Reading a nanobody interface against a thioesterase domain

The target is a thioesterase domain-containing protein from Roseobacteraceae, and the binder is a nanobody of 117 residues. Every structure and binding outcome here is computed rather than measured.

Target sequence: MLRDCEPSGIVFLPRYFDMVHTVIENWLDEALDWPMSQIQGSDGLSVPFVNISADFPAPSRLGDRLTWRLAVREMRRSSMWLELTGTTGAETRVEVTGTLVLSEAVALRTRRWPDAITERVKDYLVAPDGKARKIAE

Starting nanobody: QLQLVESGGGLVQAGGSMRLSCAASGSVSPYIMGWHRQAPGKQRELVAAILNGETSYDDSVKGRFTISRDNTKNTVYLQMNSLKVEDTAVYYCARVDFGLLDDLPYWGQGTQVTVSS

The predicted pose of the binder on its target:
């Protein structure tokens, strides 16, 4: 129902996906020096999720401040497997996994990650059991 | 090995409709799935592609053709409406895998579509 999340102040699922998209766009810009305006503009590319899933070990409320950490679990020619964790203090509130693909914006044709991007991603590449790196508060 | 089998082709009069199916022996998600066509004497050209909820179409078929998929049946479809004689071609289904070094497409055997005036 339209009212099941608003009265309690618990964060609704579409807002989590909005947060994830914002976190990823900021990560591309700030960590990889690759703003979405360049990706979608002069480069003519897009970076859509081909899959995404989220787990919510504990609920978050409106106004909760999440600290986001990102790990790149695998980078392929044109795709990247990501893991994002949103925490409040020591408590995990959301865990997101998904795969991004680099494609031409118009033709849905894949493109190889630029070498500069592959190099910068190395700071976030971790083994499956390794720690994600803080990217936002 | 992945197999893609197209069906649904045949003879149709101009202005008619036809639906092509592509049955995959593996998943059609989360891959880029596409339909390509090759007319006699011409190079194979991309007609339509789908990735999750996003679709892309060649300008010559926009508004007439619709790509869709059923992930539970591992099947991709191409609904073709308002068919023209110039749509006559062999139609191929393709799946693009996201590889370590190459994003090589897997191809079906093709199905003939013939549009008569």
């Amino acid at each position: 129902m339209l009212r099941d999340c608003e009265p309690s102040g618990i964060v609704f699922l579409p807002r989590y996906f909005d947060m994830v998209h914002t976190v990823i766009e900021n990560w591309l810009d700030e960590a990889l020096d690759w703003p979405m305006s360049q990706i979608q503009g002069s480069d003519g590319l897009s970076v859509p999720f081909v899959n995404i899933s989220a787990d919510f070990p504990a609920p978050s409320r409106l106004g909760d401040r999440l600290t986001w950490r990102l790990a790149v679990r695998e980078m392929r020619r044109s795709s990247m497997w990501l893991e994002l964790t949103g925490t409040t203090g020591a408590e995990t509130r959301v865990e997101v996994t998904g795969t991004l693909v680099l494609s031409e914006a118009v033709a849905l044709r894949t493109r190889r990650w630029p070498d500069a991007i592959t190099e910068r991603v190395k700071d976030y590449l971790v083994a499956p059991d390794g720690k994600a790196r803080k990217i936002a508060e | 090995q992945l197999q893609l089998v197209e069906s649904g082709g045949g003879l149709v009069q101009a202005g008619g409709s036809m639906r092509l199916s592509c049955a995959a022996s593996g998943s059609v998600s989360p891959y880029i799935m596409g339909w390509h066509r090759q007319a006699p004497g011409k190079q194979r050209e991309l007609v339509a592609a789908i990735l999750n909820g996003e679709t892309s179409y060649d300008d010559s078929v926009k508004g007439r053709f619709t790509i869709s998929r059923d992930n539970t049946k591992n099947t991709v479809y191409l609904q073709m409406n308002s068919l023209k004689v110039e749509d006559t071609a062999v139609y191929y289904c393709a799946r693009v895998d996201f590889g370590l070094l190459d994003d090589l497409p897997y191809w079906g055997q093709g199905t003939q579509v013939t549009v008569s005036s």

Residues are numbered sequentially along each chain, not by an antibody scheme. In the starting model, all three of the nanobody's binding loops meet the target. In CDR1, Pro30 rests on target Val50 and Asn51. In CDR2, Ala49, Leu51 and Ser56 gather around target Leu108, while Asn52 and Ser56 form hydrogen bonds to the target's backbone. In CDR3, Phe98 lies against target Val50, Ser79, Val101 and Thr110, and Gly99, Leu100 and Asp103 engage target Arg77.

Each trial makes substitutions in the parent sequence, meaning the best design so far, and is ranked against it. The parent changes only when a variant ranks higher.

What is the net effect on binding of Leu51Val?

Result: A predicted net loss. In the parent, this CDR2 leucine lies against target Val50 and Leu108. Valine is also hydrophobic but is shorter, so it may not reach far enough into that patch. The variant cannot be placed reliably on the target, leaving its contacts unknown.

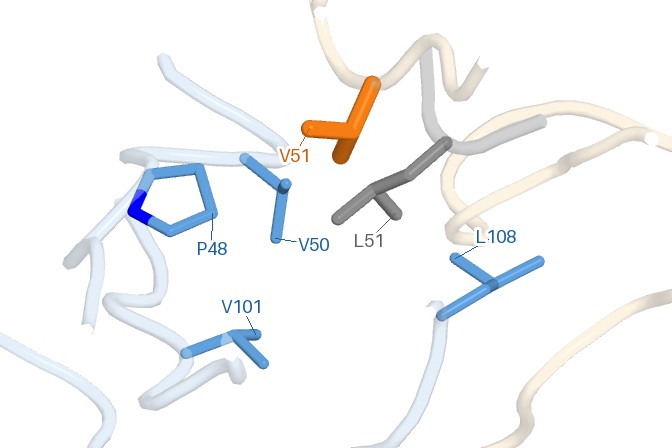
Leu51Val beside target Pro48, Val50, Val101 and Leu108, with the old side chain gray, the new one orange and target residues blue. Here and below, any dashes link polar atoms that lie close in one sampled model; a bond that most other predictions lack is treated as absent in the text.

Is Gly99Trp likely to hurt the interaction?

Result: Yes, it is predicted to hurt. Binder Gly99 makes a main-chain hydrogen bond with the backbone of target Arg77, and the variant has no dependable binding geometry. Glycine allows close approach and unusual backbone angles, either of which a bulky indole could prevent.

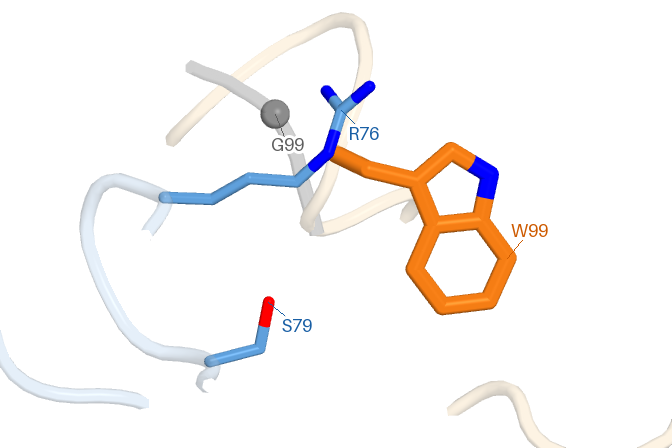
Gly99Trp laid onto the parent's pose, near target Arg76 and Ser79.

What is the verdict on Asn52Leu with Phe98Thr?

Result: Detrimental, by prediction. Leucine cannot reproduce the asparagine's hydrogen bonds to the backbone of target Phe49 and Val50, and threonine offers much less surface than phenylalanine to target Val50 and Val101. The modelled placement becomes uncertain, and the blame cannot be divided between the substitutions.

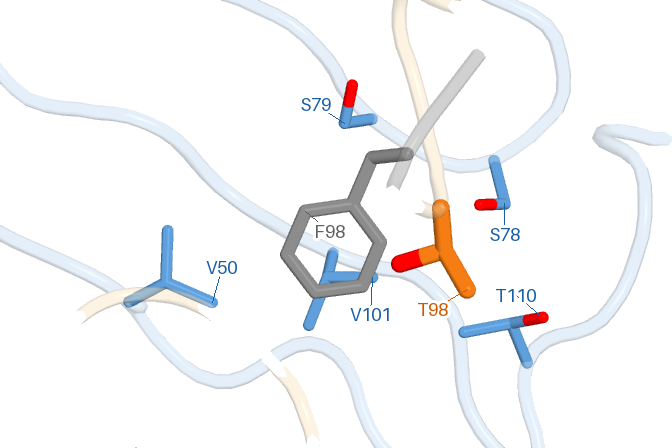
Phe98Thr laid onto the parent's pose, among target Val50, Ser79, Val101 and Thr110.

Should the Ile32His variant bind worse than the parent sequence?

Result: Yes, it is expected to bind worse. This CDR1 isoleucine only grazes target Leu108 and Thr110. A polar imidazole may be a poor neighbour for that leucine, although no trustworthy complex emerges to show it.

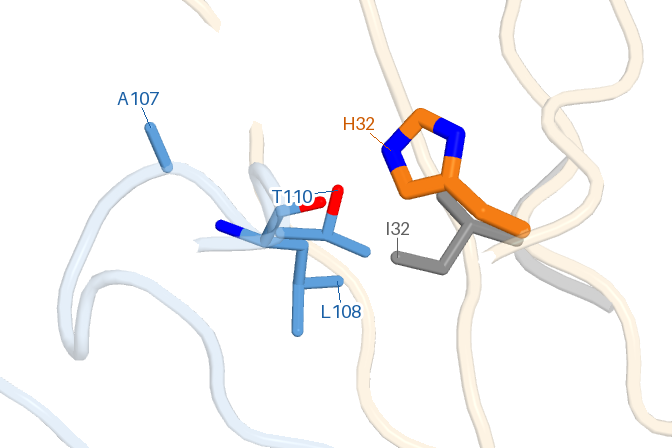
Ile32His laid onto the parent's pose, near target Ala107, Leu108 and Thr110.

Do Pro30Asn and Glu54Lys together make the binder stickier?

Result: Yes, stickier in the prediction, and both enter the parent sequence. Binder Asn30 rests on target Val50 and Asn51, as proline does. In CDR2, Lys54 keeps glutamate's glancing contact with target Pro48 and Leu108 and also brushes Ser46. Such similar contacts do not explain the gain. A freer CDR1 backbone or the charge reversal might contribute, but neither substitution is tested alone.

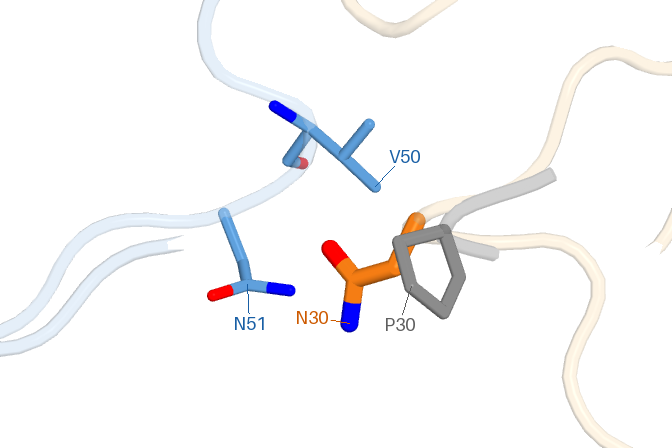
Pro30Asn against target Val50 and Asn51.

What is the net effect of combining Gly99Trp and Leu101Tyr?

Result: A large predicted loss. In the parent, Gly99 bonds to the backbone of target Arg77, while Leu101 only skims that residue. With the aromatic side chains, the nanobody finds no convincing position. Crowding of CDR3 is plausible, since Gly99Trp is also unfavorable alone, but the tyrosine's share is unknown.

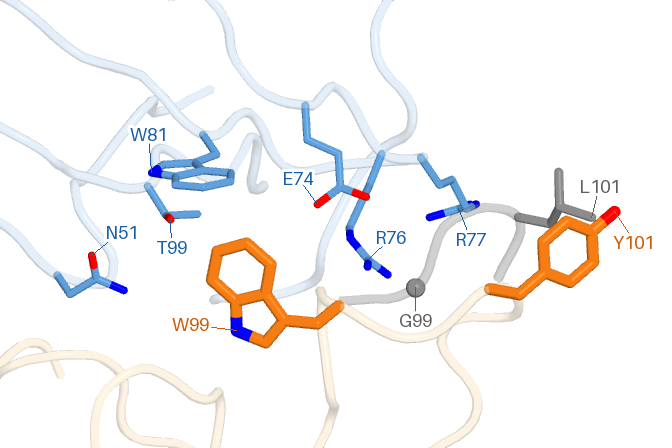
Gly99Trp and Leu101Tyr laid onto the parent's pose, near target Asn51, Glu74, Arg76, Arg77 and Trp81.

Would you expect Asn52Val to hurt the interaction?

Result: No, predicted binding stays about the same, and the parent keeps Asn52. Valine gives up the hydrogen bonds to the backbone of target Phe49 and Val50 and leans on Val50 instead. Elsewhere, binder framework residue Leu46 gains contact with target Arg109, while binder Phe98 loses a backbone hydrogen bond that the current parent makes to target Arg76. New packing may roughly repay the lost bonds.

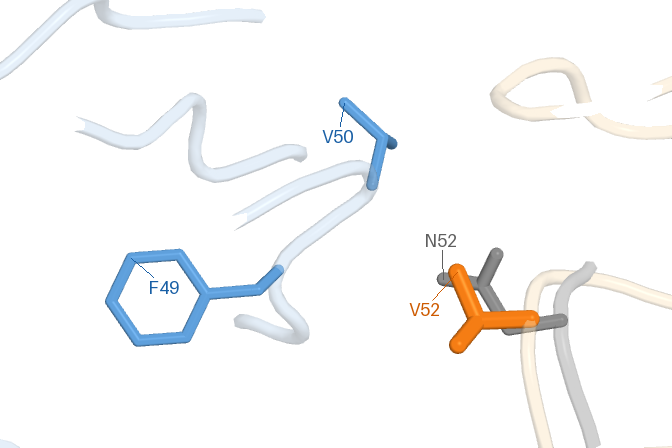
Asn52Val beside target Phe49 and Val50.

And the verdict on Asp103Thr?

Result: Strongly detrimental, as computed. This CDR3 aspartate forms a salt bridge with target Arg77 and hydrogen bonds to target Ser78 and Thr110. Threonine has a hydroxyl but no charge, and the variant cannot be positioned with confidence. The carboxylate probably ties this polar cluster to the loop.

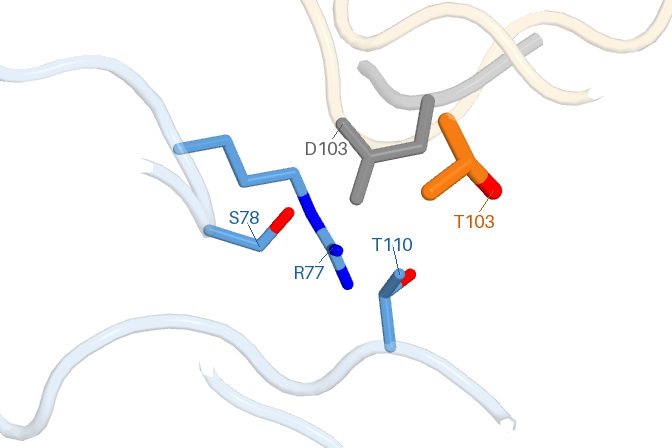
Asp103Thr laid onto the parent's pose, with target Arg77, Ser78 and Thr110.

Should a variant carrying Ser56Val and Phe98Glu bind worse than the parent?

Result: Yes, it is predicted to bind far worse. Binder Ser56 sits against target Ala107 and Leu108, here bonding to the Ala107 backbone, and valine lacks its hydroxyl. Glutamate would bring a charge to where binder Phe98 covers target Val50 and Val101. Either change could be costly, and the modelled complex is too uncertain to show new contacts.

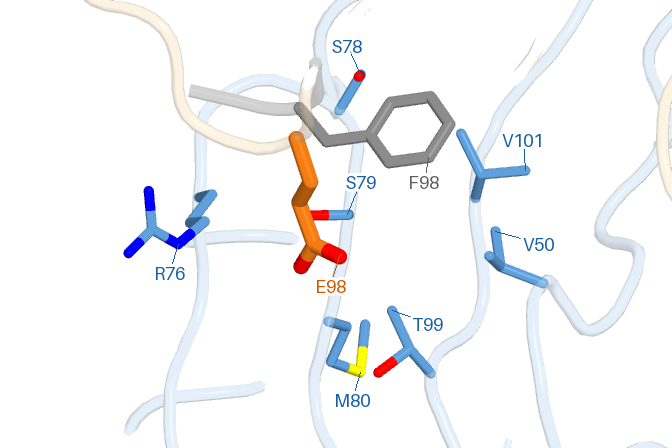
Phe98Glu laid onto the parent's pose, near target Val50, Arg76, Ser79 and Val101.

Does Ile32Leu make the binder stickier?

Result: No, far less sticky by prediction. In the current parent, Ile32 rests against target Leu108, whereas the leucine variant has no reliable placement. These side chains are isomers, so shape may matter here as well as hydrophobicity, perhaps through isoleucine's branch next to the backbone.

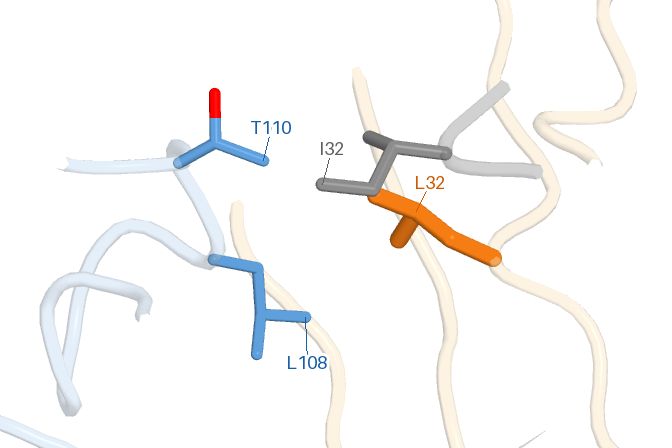
Ile32Leu beside target Leu108 and Thr110.

What happens to binding overall with Ala49Gly and Gly99Arg?

Result: A large net loss is predicted. The first substitution removes the methyl group that meets target Leu108. The second puts a long, positive side chain where the binder's backbone pairs with target Arg77. Lost packing, crowding and repulsion are all possible, but no credible arrangement emerges to distinguish them.

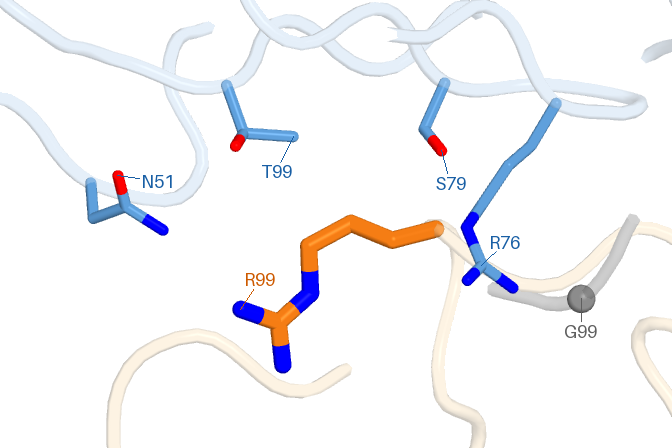
Gly99Arg laid onto the parent's pose, near target Asn51, Arg76, Ser79 and Thr99.

Is Phe98Ile likely to weaken the interaction?

Result: Yes, the computed loss is large. Binder Phe98 spans target Val50, Ser79, Val101 and Thr110 and makes a backbone hydrogen bond to target Arg76. Isoleucine keeps the hydrophobic character, yet the variant's position is unresolved. This single substitution suggests that the patch needs the reach and flat face of the ring.

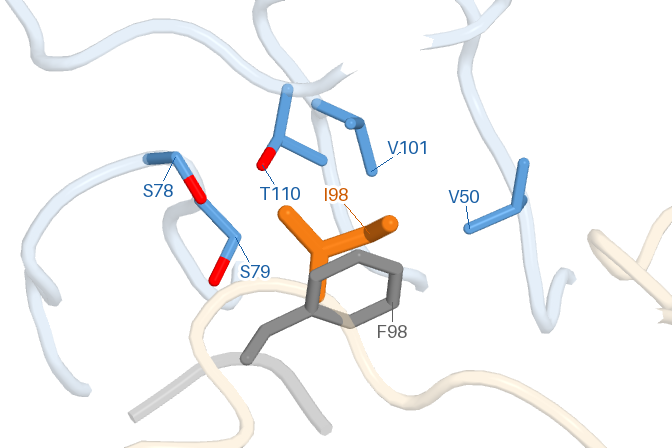
Phe98Ile among target Val50, Ser78, Ser79, Val101 and Thr110.

What verdict would you give Lys54Gly with Thr55Ser?

Result: Strongly detrimental in the prediction. Both parent residues touch target Leu108 only lightly, and the variant yields no dependable contacts, so the interface does not explain a loss this large. Adding a glycine and removing a branched side chain might loosen the CDR2 turn.

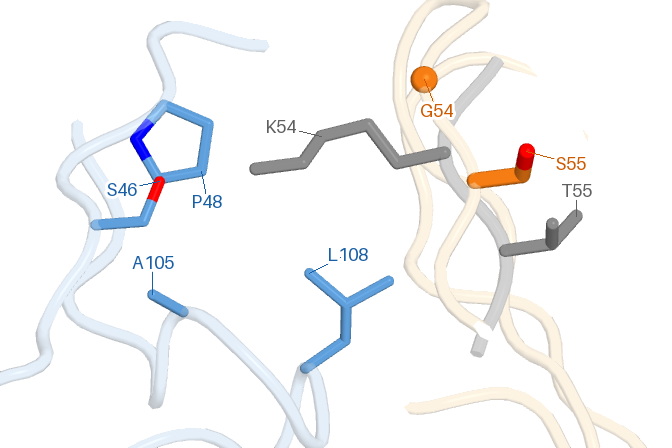
Lys54Gly and Thr55Ser near target Ser46, Pro48, Ala105 and Leu108.

Should Asn30Gly with Asp102Thr bind worse than the parent sequence?

Result: Yes, far worse, as modelled. Binder Asn30 lies against target Val50 and Asn51, whereas glycine only grazes Val50. At binder position 102, threonine brushes target Arg77 as aspartate does, but without a complementary charge. Reduced CDR1 packing, weaker attraction or both could be responsible.

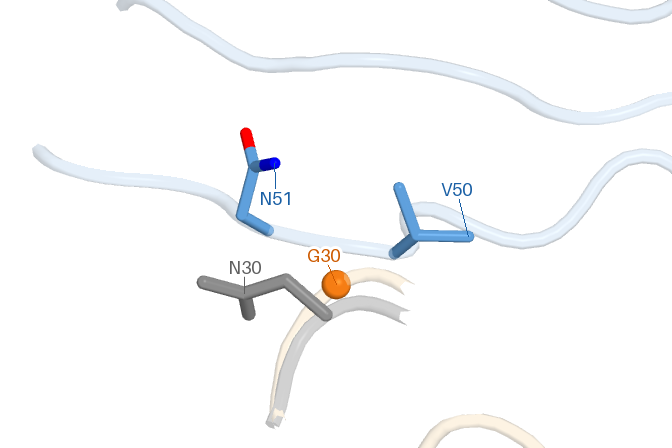
Asn30Gly beside target Val50 and Asn51.

Do Ile50Leu and Leu51Gly make the binder stickier?

Result: No, it is expected to be far less sticky. Binder Ile50 hardly meets target Leu108, while binder Leu51 presses on both that residue and target Val50. The variant has no well-defined placement. Removing the Leu51 side chain fits the loss seen on shortening it to valine, although Ile50Leu may contribute.

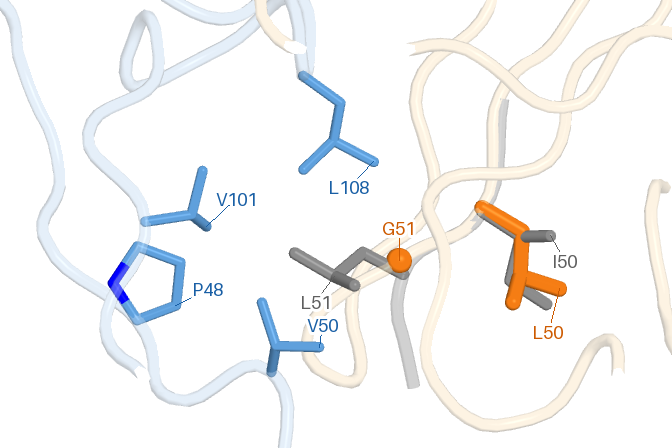
Leu51Gly and Ile50Leu laid onto the parent's pose, near target Pro48, Val50, Val101 and Leu108.

What is the net effect of Lys54Val?

Result: A predicted net gain, and Val54 joins Asn30 in the parent sequence. Lysine only skims target Ser46, Pro48 and Leu108, while valine settles against Leu108. Binder Leu46 also gains contact with target Arg109. A compact, nonpolar side chain probably extends the hydrophobic cluster around the target's leucine better than a flexible, charged one.

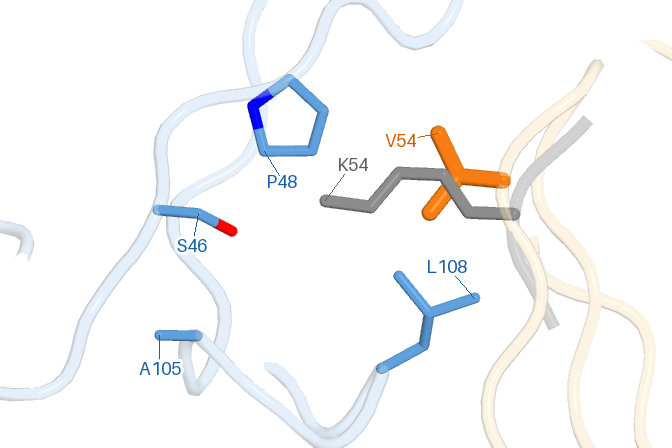
Lys54Val near target Ser46, Pro48, Ala105 and Leu108.

Could Ser56Leu hurt the interaction?

Result: Yes, it is predicted to hurt badly. In this parent, Ser56 lies against target Ala107 and hydrogen bonds to the backbone of target Leu108. Leucine removes the hydroxyl and adds bulk, and no secure placement follows. The site seems to suit a small, polar residue that can approach the target's main chain.

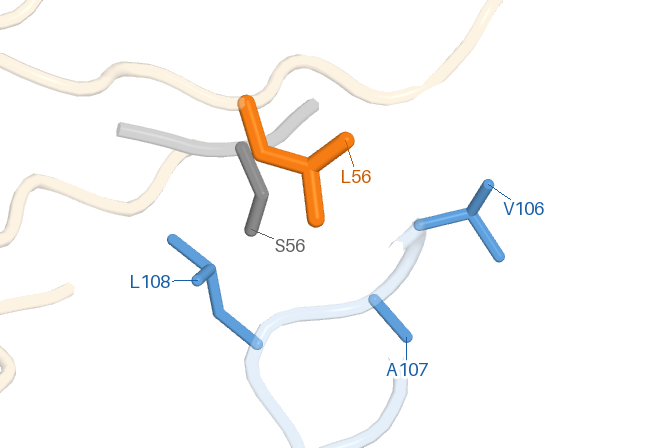
Ser56Leu beside target Val106, Ala107 and Leu108.

What is the verdict on Leu101Glu?

Result: Beneficial, by prediction, and the substitution is kept. Both leucine and glutamate make only slight contact with target Arg77, and no new salt bridge appears. Binder Leu100 gains packing against target Arg76, while binder Leu51 loses its packing against target Val50. Longer-range attraction to the target's arginines may help, though the contacts do not establish that.

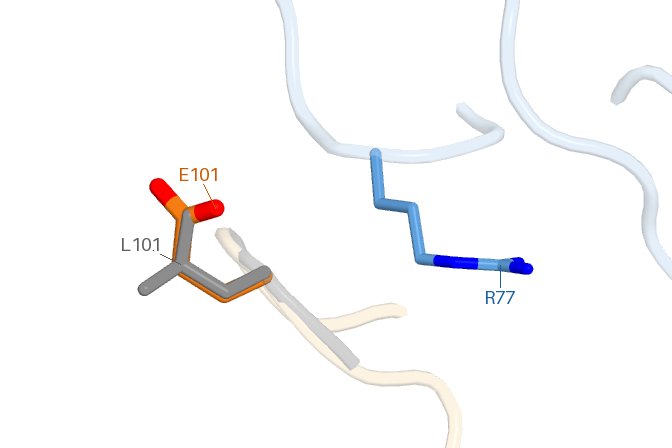
Leu101Glu beside target Arg77.

The best design of the series carries Pro30Asn, Glu54Val (by way of lysine) and Leu101Glu. It ranks far above the start in predicted binding, and its interface is modelled with moderate confidence.

Final nanobody: QLQLVESGGGLVQAGGSMRLSCAASGSVSNYIMGWHRQAPGKQRELVAAILNGVTSYDDSVKGRFTISRDNTKNTVYLQMNSLKVEDTAVYYCARVDFGLEDDLPYWGQGTQVTVSS

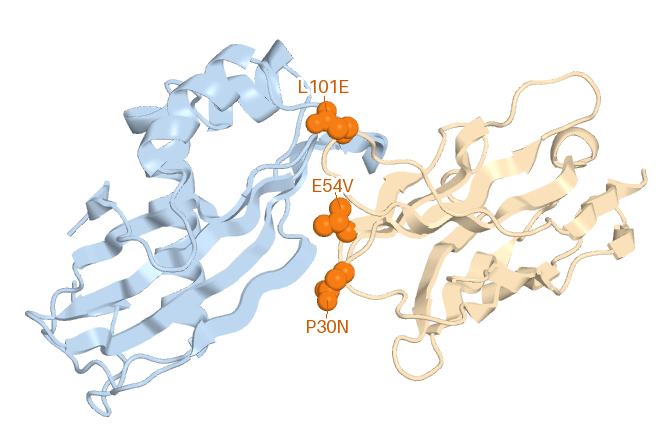
The final complex, with the target pale blue, the binder pale orange and side chains that differ from the start as orange spheres.

What, then, does this target want from a binder? The predictions favor a closely fitted hydrophobic cradle for target Leu108, built from binder Ile32, Ala49, Leu51 and Val54. Beside it, they favor a small hydrogen-bonding serine at binder position 56, with framework Leu46 lying against target Ala107 and Arg109. In CDR3, they favor an aromatic Phe98 over target Val50 and Val101, a Gly99 that joins Leu100 in backbone pairing with target Arg77, and an acidic Asp103 facing target Arg77, Ser78 and Thr110. A further acid at binder position 101 is favored over leucine, and position 52 accepts either asparagine or valine.

The predictions argue against shortening binder Leu51, reshaping Ile32, replacing the Phe98 ring, adding bulk at positions 56 or 99, or removing the charge of Asp103. Even conservative exchanges among hydrophobic residues are predicted to be costly at the core of this interface, while the gains traceable to single substitutions come at its lightly touching edges.